# Nanobody design against polyhydroxyalkanoic acid synthase

The target is polyhydroxyalkanoic acid synthase from Betaproteobacteria, possibly a single domain of it.

Target sequence: MATIELKRDHTLGLKKARAAAERVAEEMEREFGMSSEWDGNTLRFSRTGVSGELVVQKGHVELNANLGFLLSAFKGRIEETIHRNFDEYFA

Starting nanobody, numbered sequentially like the target: QVQLQESGGGLVQAGGSLRLSCAASGSISRKDIMTWYRQAPGKQREWVATMLNTGYTAYASSVEGRFTLSRDNAKNTVYLQMNSLKPEDTAVYYCNLNRGYDDYWGQGTQVTVSS

Predicted starting complex, target first:
Amino acid sequence: MATIELKRDHTLGLKKARAAAERVAEEMEREFGMSSEWDGNTLRFSRTGVSGELVVQKGHVELNANLGFLLSAFKGRIEETIHRNFDEYFA
Amino acid sequence: QVQLQESGGGLVQAGGSLRLSCAASGSISRKDIMTWYRQAPGKQREWVATMLNTGYTAYASSVEGRFTLSRDNAKNTVYLQMNSLKPEDTAVYYCNLNRGYDDYWGQGTQVTVSS
Repeated sequence: MATIELKRDHTLGLKKARAAAERVAEEMEREFGMSSEWDGNTLRFSRTGVSGELVVQKGHVELNANLGFLLSAFKGRIEETIHRNFDEYFA
Repeated sequence: QVQLQESGGGLVQAGGSLRLSCAASGSISRKDIMTWYRQAPGKQREWVATMLNTGYTAYASSVEGRFTLSRDNAKNTVYLQMNSLKPEDTAVYYCNLNRGYDDYWGQGTQVTVSS
């Protein structure tokens, strides 16, 4: 139904960027109940109503998510939370 | 395993109010999503409102401004306050708890709004 696509440049390097991505995943679990797991440098997250990935690279991160019916009503809140966490952890 | 029990339905005149309850038999976790649906005879089930266990709420446009979700964590209960009821709100109201990939459903409670 709805999608979220976000990209953020960073200067952390890969190791610190992976740690930052883990912090974002922790906040997404706390705020929206999402589980996550690593697949290489991609942090895949899911729950009923959401599937997505956070691709971590040396100089940027990319987030892609598909929101099903259950979570699409919260798209704006999810985007706001992601932006805030990206500002905090990838700054 | 979670069991859900709806209550609070009944017959009410248009313009009236009802408060529905959905009580869960076990602790509600941070990953839980509580949703109200309704279904009138011969129609498809319709989404009404959703509450994330973190407190965020969302409503269908047909009920926004008239229906309000709230909860009592000590009682593991979510409430749907329904004000300014219309005959079009007549339906069986179902509570759903989504926990990760599991869905739990109540038996439903009838709301009938007479004109």

All structures and binding effects described here are computed predictions, not measurements.

## The binder's CDRs and the target's helices

What does T35N+L52F+N98D do to the starting design, our first template? The predicted effect is strongly negative. In the template, binder L52 in CDR2 rests against target F32 and F74, N98 in CDR3 hydrogen-bonds to target R47, and T35 in CDR1 grazes target L70. The variant has no reliable pose, so crowding by the larger phenylalanine is only a possibility.

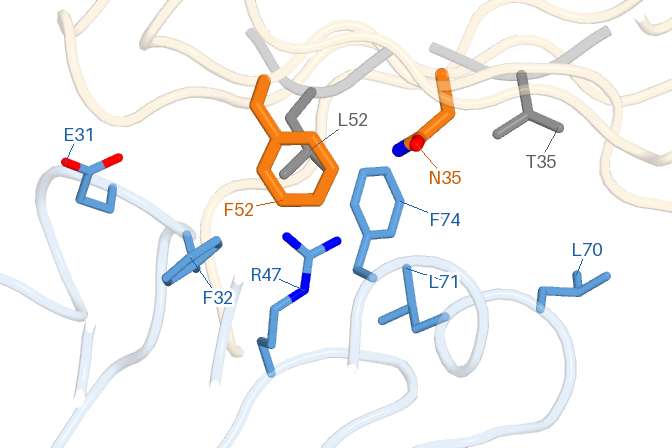
L52F and T35N are shown near target F32, L70 and F74, with old side chains gray, new ones orange and target residues blue. These views use one predicted model apiece and draw its polar contacts as dashes; the discussion ignores those that don't recur across predictions.

How does R30Y+T57V compare? It is predicted to be neutral, and the template stays. Binder R30 in CDR1 hydrogen-bonds to the backbone of target R30, but also brings two positive charges together. Tyrosine gives up both the bond and the repulsion, and only brushes target E29. Binder N53 picks up a bond to the same backbone, perhaps compensating. Position 57 is marginal to target F74 with either side chain.

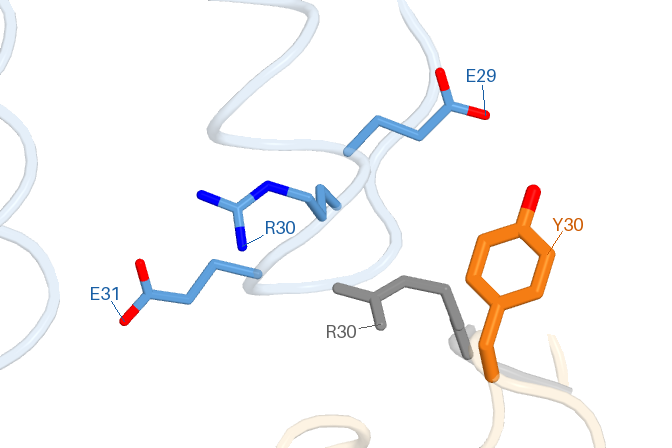
R30Y is shown beside target E29, R30 and E31.

What about R30Q+I33E+L52Y? The calculation strongly disfavors it and gives no dependable pose. Binder I33 in CDR1 normally lies against target R47 and L70. Glutamate might pair with the arginine, but burying its charge beside leucine could be costly, as could fitting tyrosine into the space of binder L52.

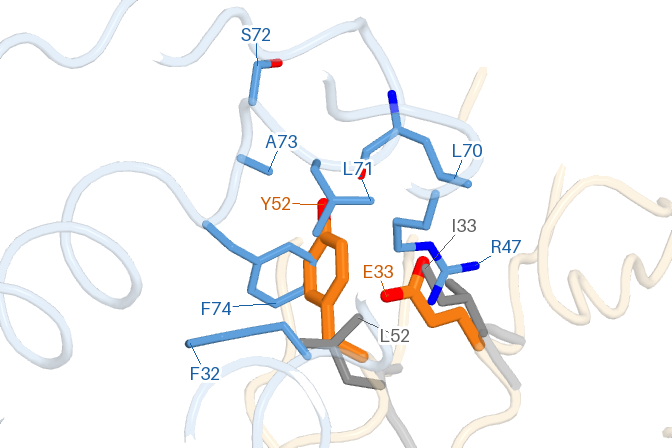
L52Y and I33E, laid onto the template's pose, are shown near target F32, R47, L70 and F74.

Does T50S+Y56L+G100S change the picture? The predicted effect is negligible, so it is not adopted. In CDR2, binder S50 still touches target F74, and L56 keeps tyrosine's packing on target F32, F74 and R77 while losing its hydrogen bond to target E31. In CDR3, S100 retains the backbone bond to target T48. Nonpolar coverage at position 56 may therefore matter more than the hydroxyl.

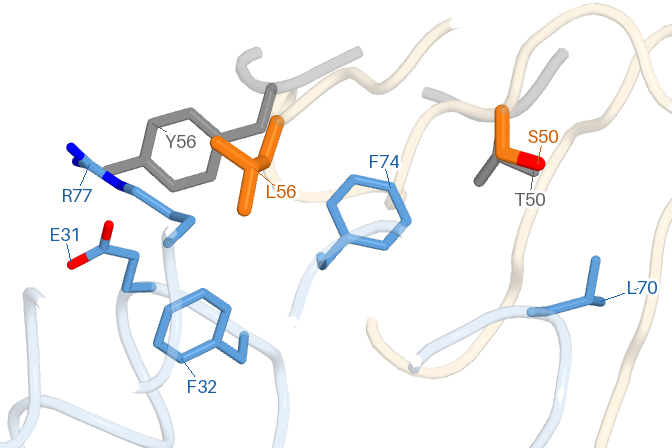
Y56L and T50S are shown with target E31, F32, F74 and R77.

How does I33L+L52S+T54Q fare? It underperforms in silico, with no trustworthy pose. Serine would remove much of the nonpolar surface that binder L52 offers the target's phenylalanines. Glutamine may also be too long to reproduce the bond from binder T54 to the backbone of target E31.

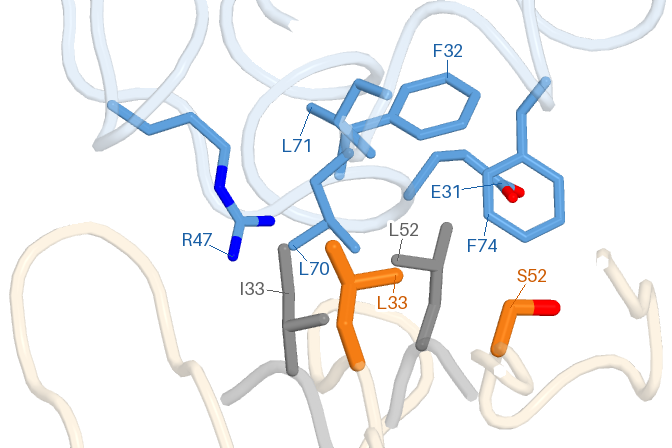
I33L and L52S are shown near target F32, R47, L70 and F74.

What follows from Y56R+A58L+Y101Q? This variant is predicted to destabilize the complex greatly, and its placement is uncertain. Arginine at binder 56 would put a positive charge near target R77, and leucine adds bulk where binder A58 meets target F74. Glutamine removes the CDR3 ring resting on target R47. Any of these could contribute.

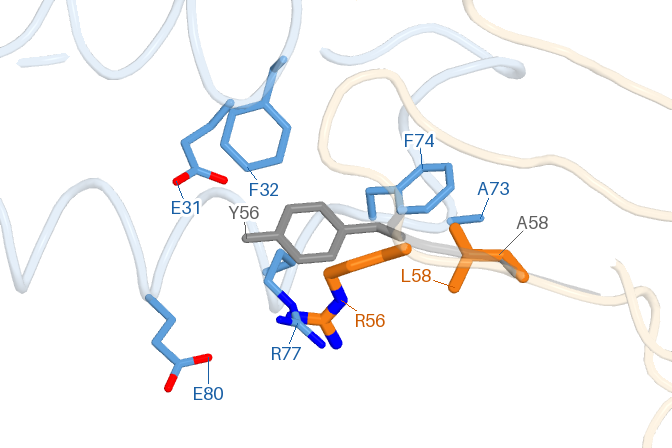
Y56R and A58L, overlaid on the template's pose, are shown near target E31, F32, F74 and R77.

And R30Q+L52D+A58P? It is predicted to be highly deleterious, again without a reliable pose. Aspartate at binder 52 would face target F32 and F74, which cannot satisfy its charge. Proline at 58 removes a backbone NH and might distort the binder's strand.

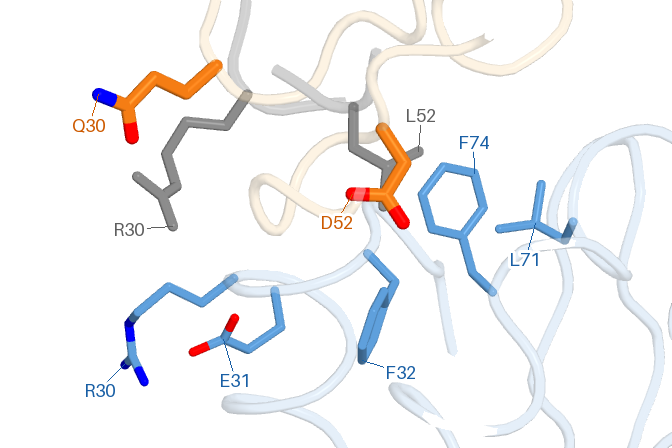
L52D and R30Q, placed on the template's pose, are shown near target R30, F32 and F74.

What happens with T50Q+T57S? The predicted effect is negative, and the binder cannot be placed with confidence. Binder T50 sits against target F74, whereas T57 hardly reaches it. Since serine at 50 appeared in a neutral variant, the longer glutamine is a plausible suspect.

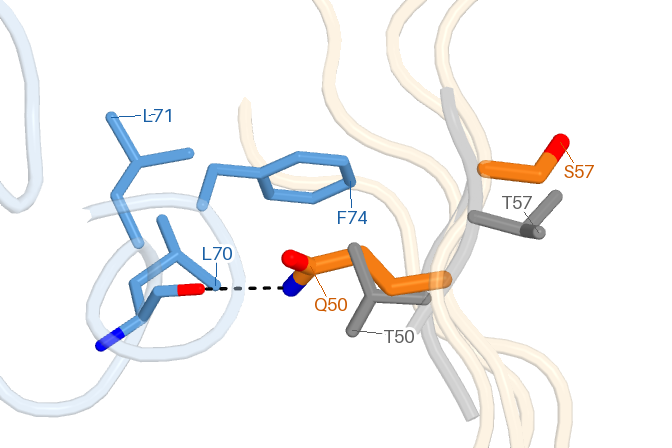
T50Q and T57S are shown near target L70, L71 and F74.

Where does I33E+T35A+Y56N land? It falls far below the template in silico, with no credible pose. Binder 33 again carries a charge toward target L70, alanine trims a marginal contact with that residue, and asparagine at 56 offers little to cover target F32 and F74. Lost nonpolar packing is a reasonable inference.

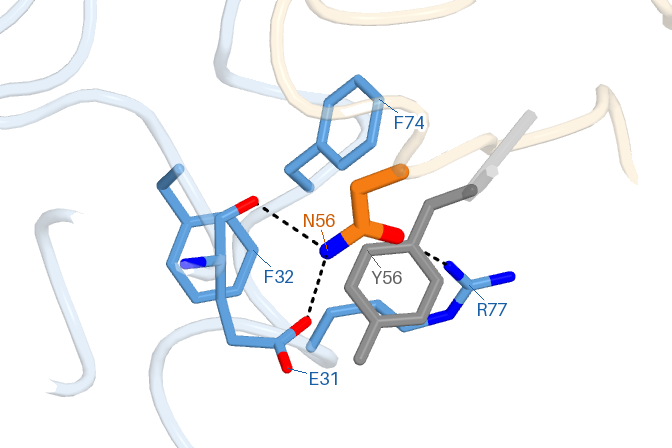
Y56N is shown near target E31, F32, F74 and R77.

## The interface around target E29, S35 and R47

What is the effect of R30S+T54S? The pair is predicted to be beneficial and becomes the template. Binder S30 makes no lasting contact, ending the close approach of two arginines, while S54 preserves the bond to the backbone of target E31. In CDR3, G100 gains a backbone-to-backbone bond with target T48, and Y101 now packs against target S46. Charge relief may help, but R30Y also removed that charge without a net gain, so neither replacement can take sole credit.

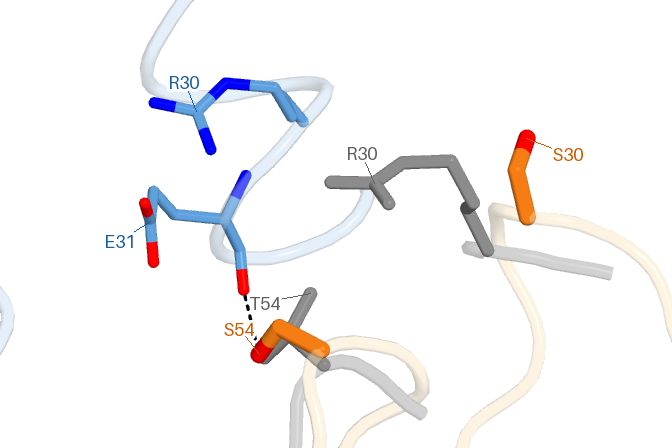
T54S and R30S are shown beside target R30 and E31.

How does K31E+Y101H behave on this template? The calculation disfavors it, and it is set aside. Binder K31 in CDR1 forms a salt bridge with target E29, touches target G33 and hydrogen-bonds to target S35. Glutamate keeps only the backbone bond to target R47. Binder H101 still lies against target S46 and R47 but lacks tyrosine's hydrogen bond to S46. These lost polar contacts may explain the decline here.

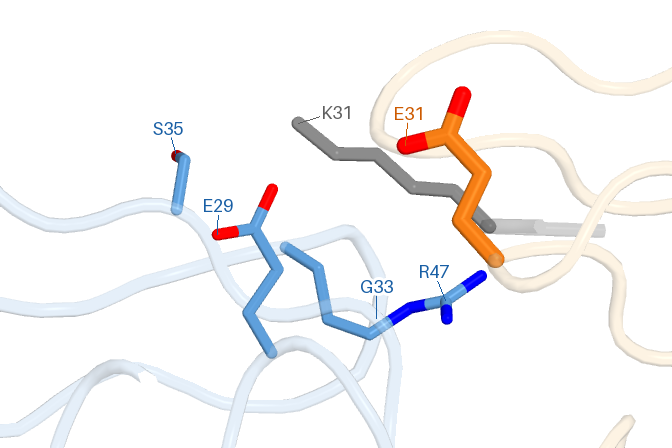
K31E is shown with target E29, G33, S35 and R47.

What of I28P+K31E+Y101H? This variant is predicted to stabilize the complex greatly and becomes the template. Binder 28 in CDR1 has no steady target contact as either isoleucine or proline. Yet binder E31 now hydrogen-bonds to target S35, despite the like charge of nearby target E29, and H101 bonds to both the side chain and backbone of target S46. Binder S30 also gains a bond to target E29, and I33 reaches target L71.

Only I28P separates this variant from the previous one, so proline makes the difference in this background. It may restrain CDR1 in a shape that positions its neighbors well.

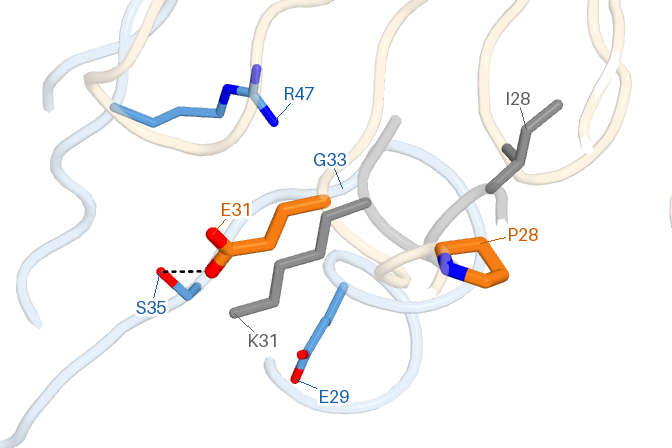
K31E and I28P are shown with target E29, G33, S35 and R47.

## The target's aromatic patch and its polar borders

How does S30D+Y56V+N98Q compare? Its predicted effect is strongly negative. Binder D30 loses serine's bond to target E29, whose charge may repel it. Binder V56 no longer touches target F32 or hydrogen-bonds to target E31. Binder Q98 still touches target T48 but loses asparagine's bonds to target R47 and T48 and its contact with L70, suggesting that the amide's reach matters.

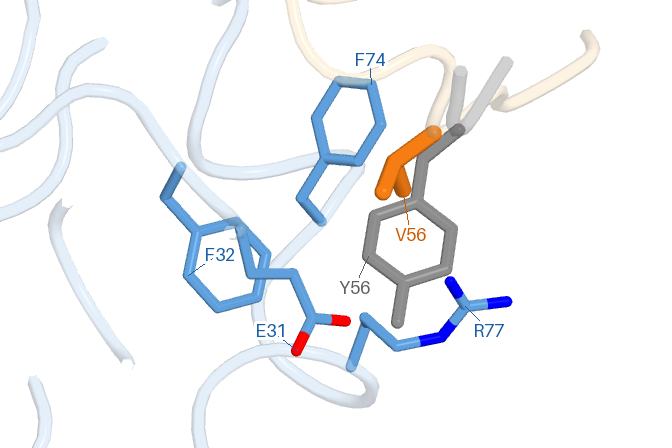
Y56V is shown with target E31, F32, F74 and R77.

What do the nonpolar replacements I33L+L52V do? They underperform by a wide margin in silico. Binder L33 keeps all three target partners, R47, L70 and L71, but the shorter V52 touches target F74 and no longer F32. Hydrogen bonds to target E29, S35 and T48 also disappear. Apparently shape matters here as well as hydrophobicity.

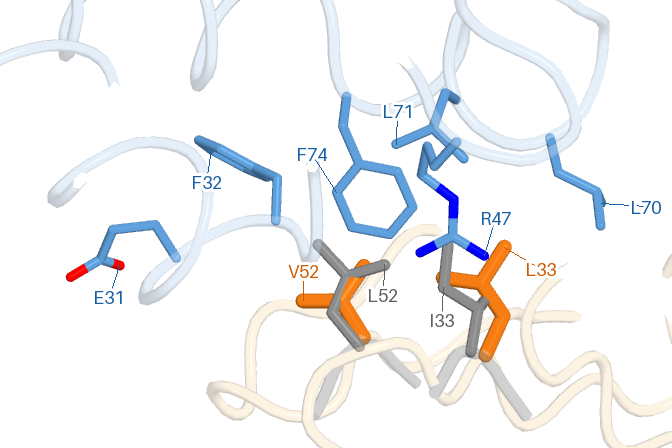
I33L and L52V are shown among target F32, R47, L70, L71 and F74.

How does E31D+S54Q+G100K fare? It is predicted to be highly deleterious. Binder D31 trades the bond to target S35 for a salt bridge with target R47 and bonds to target T48. Meanwhile, binder Q54 loses the bond to the backbone of target E31, K100 loses the backbone pairing with target T48, and L52 leaves target F32. These losses seem to outweigh the new salt bridge.

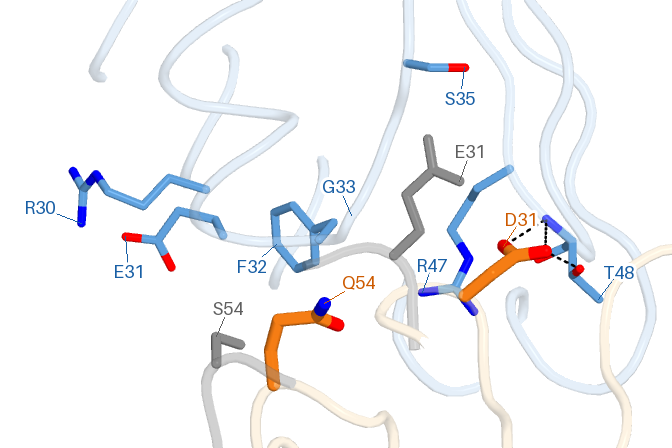
E31D and S54Q are shown with target E31, F32, S35, R47 and T48.

What happens with E31K+Y56H? The calculation disfavors it, so the template stays. Binder K31 restores the salt bridge with target E29 but does not hydrogen-bond to target S35. Binder H56 bonds to target E31 and R77 yet loses contact with target F32. The new polar pairs may not repay those losses, though the two replacements cannot be judged separately.

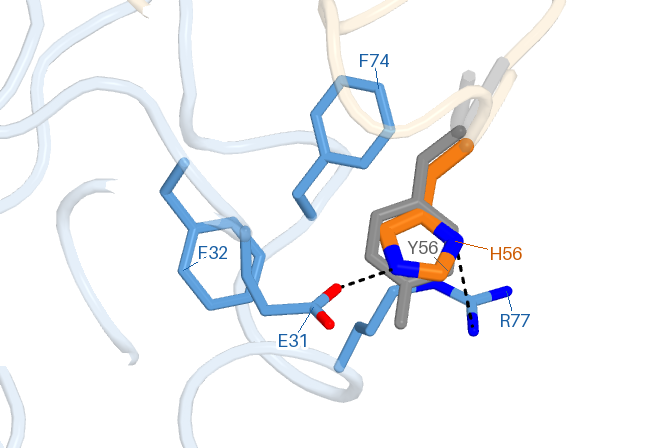
Y56H is shown with target E31, F32, F74 and R77.

## What the target asks of a binder

The best design overall carries I28P+R30S+K31E+T54S+Y101H. It far outperforms the start in silico, with a moderately confident interface.

Final nanobody: QVQLQESGGGLVQAGGSLRLSCAASGSPSSEDIMTWYRQAPGKQREWVATMLNSGYTAYASSVEGRFTLSRDNAKNTVYLQMNSLKPEDTAVYYCNLNRGHDDYWGQGTQVTVSS

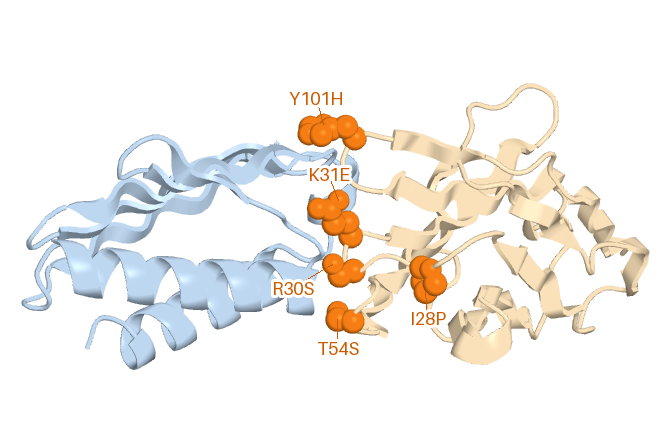
The final complex is shown with the target pale blue, the binder pale orange and the side chains that differ from the start as orange spheres.

The predictions favor well-fitted nonpolar coverage of target F32 and F74 by binder L52 and Y56, with leucine apparently tolerated at 56 and small residues at 50 and 58. Every variant replacing L52 fares worse, although none changes it alone. Binder I33 covers target L70 and L71, and framework W47, never varied, rests on target F69 and A73.

Around this patch, the calculations favor well-placed hydrogen bonds: binder S30 to target E29, S54 to the backbone of target E31, and N98, G100 and H101 to target S46 through T48. Binder E31 and H101 are favored together only when accompanied by P28, which acts without a steady target contact.

The predictions argue against charge or altered bulk at binder 52, glutamate at 33, glutamine at 50, 54 or 98, and trading contact with target F32 for extra polar bonds. Because these replacements come in combinations, each warning is an inference.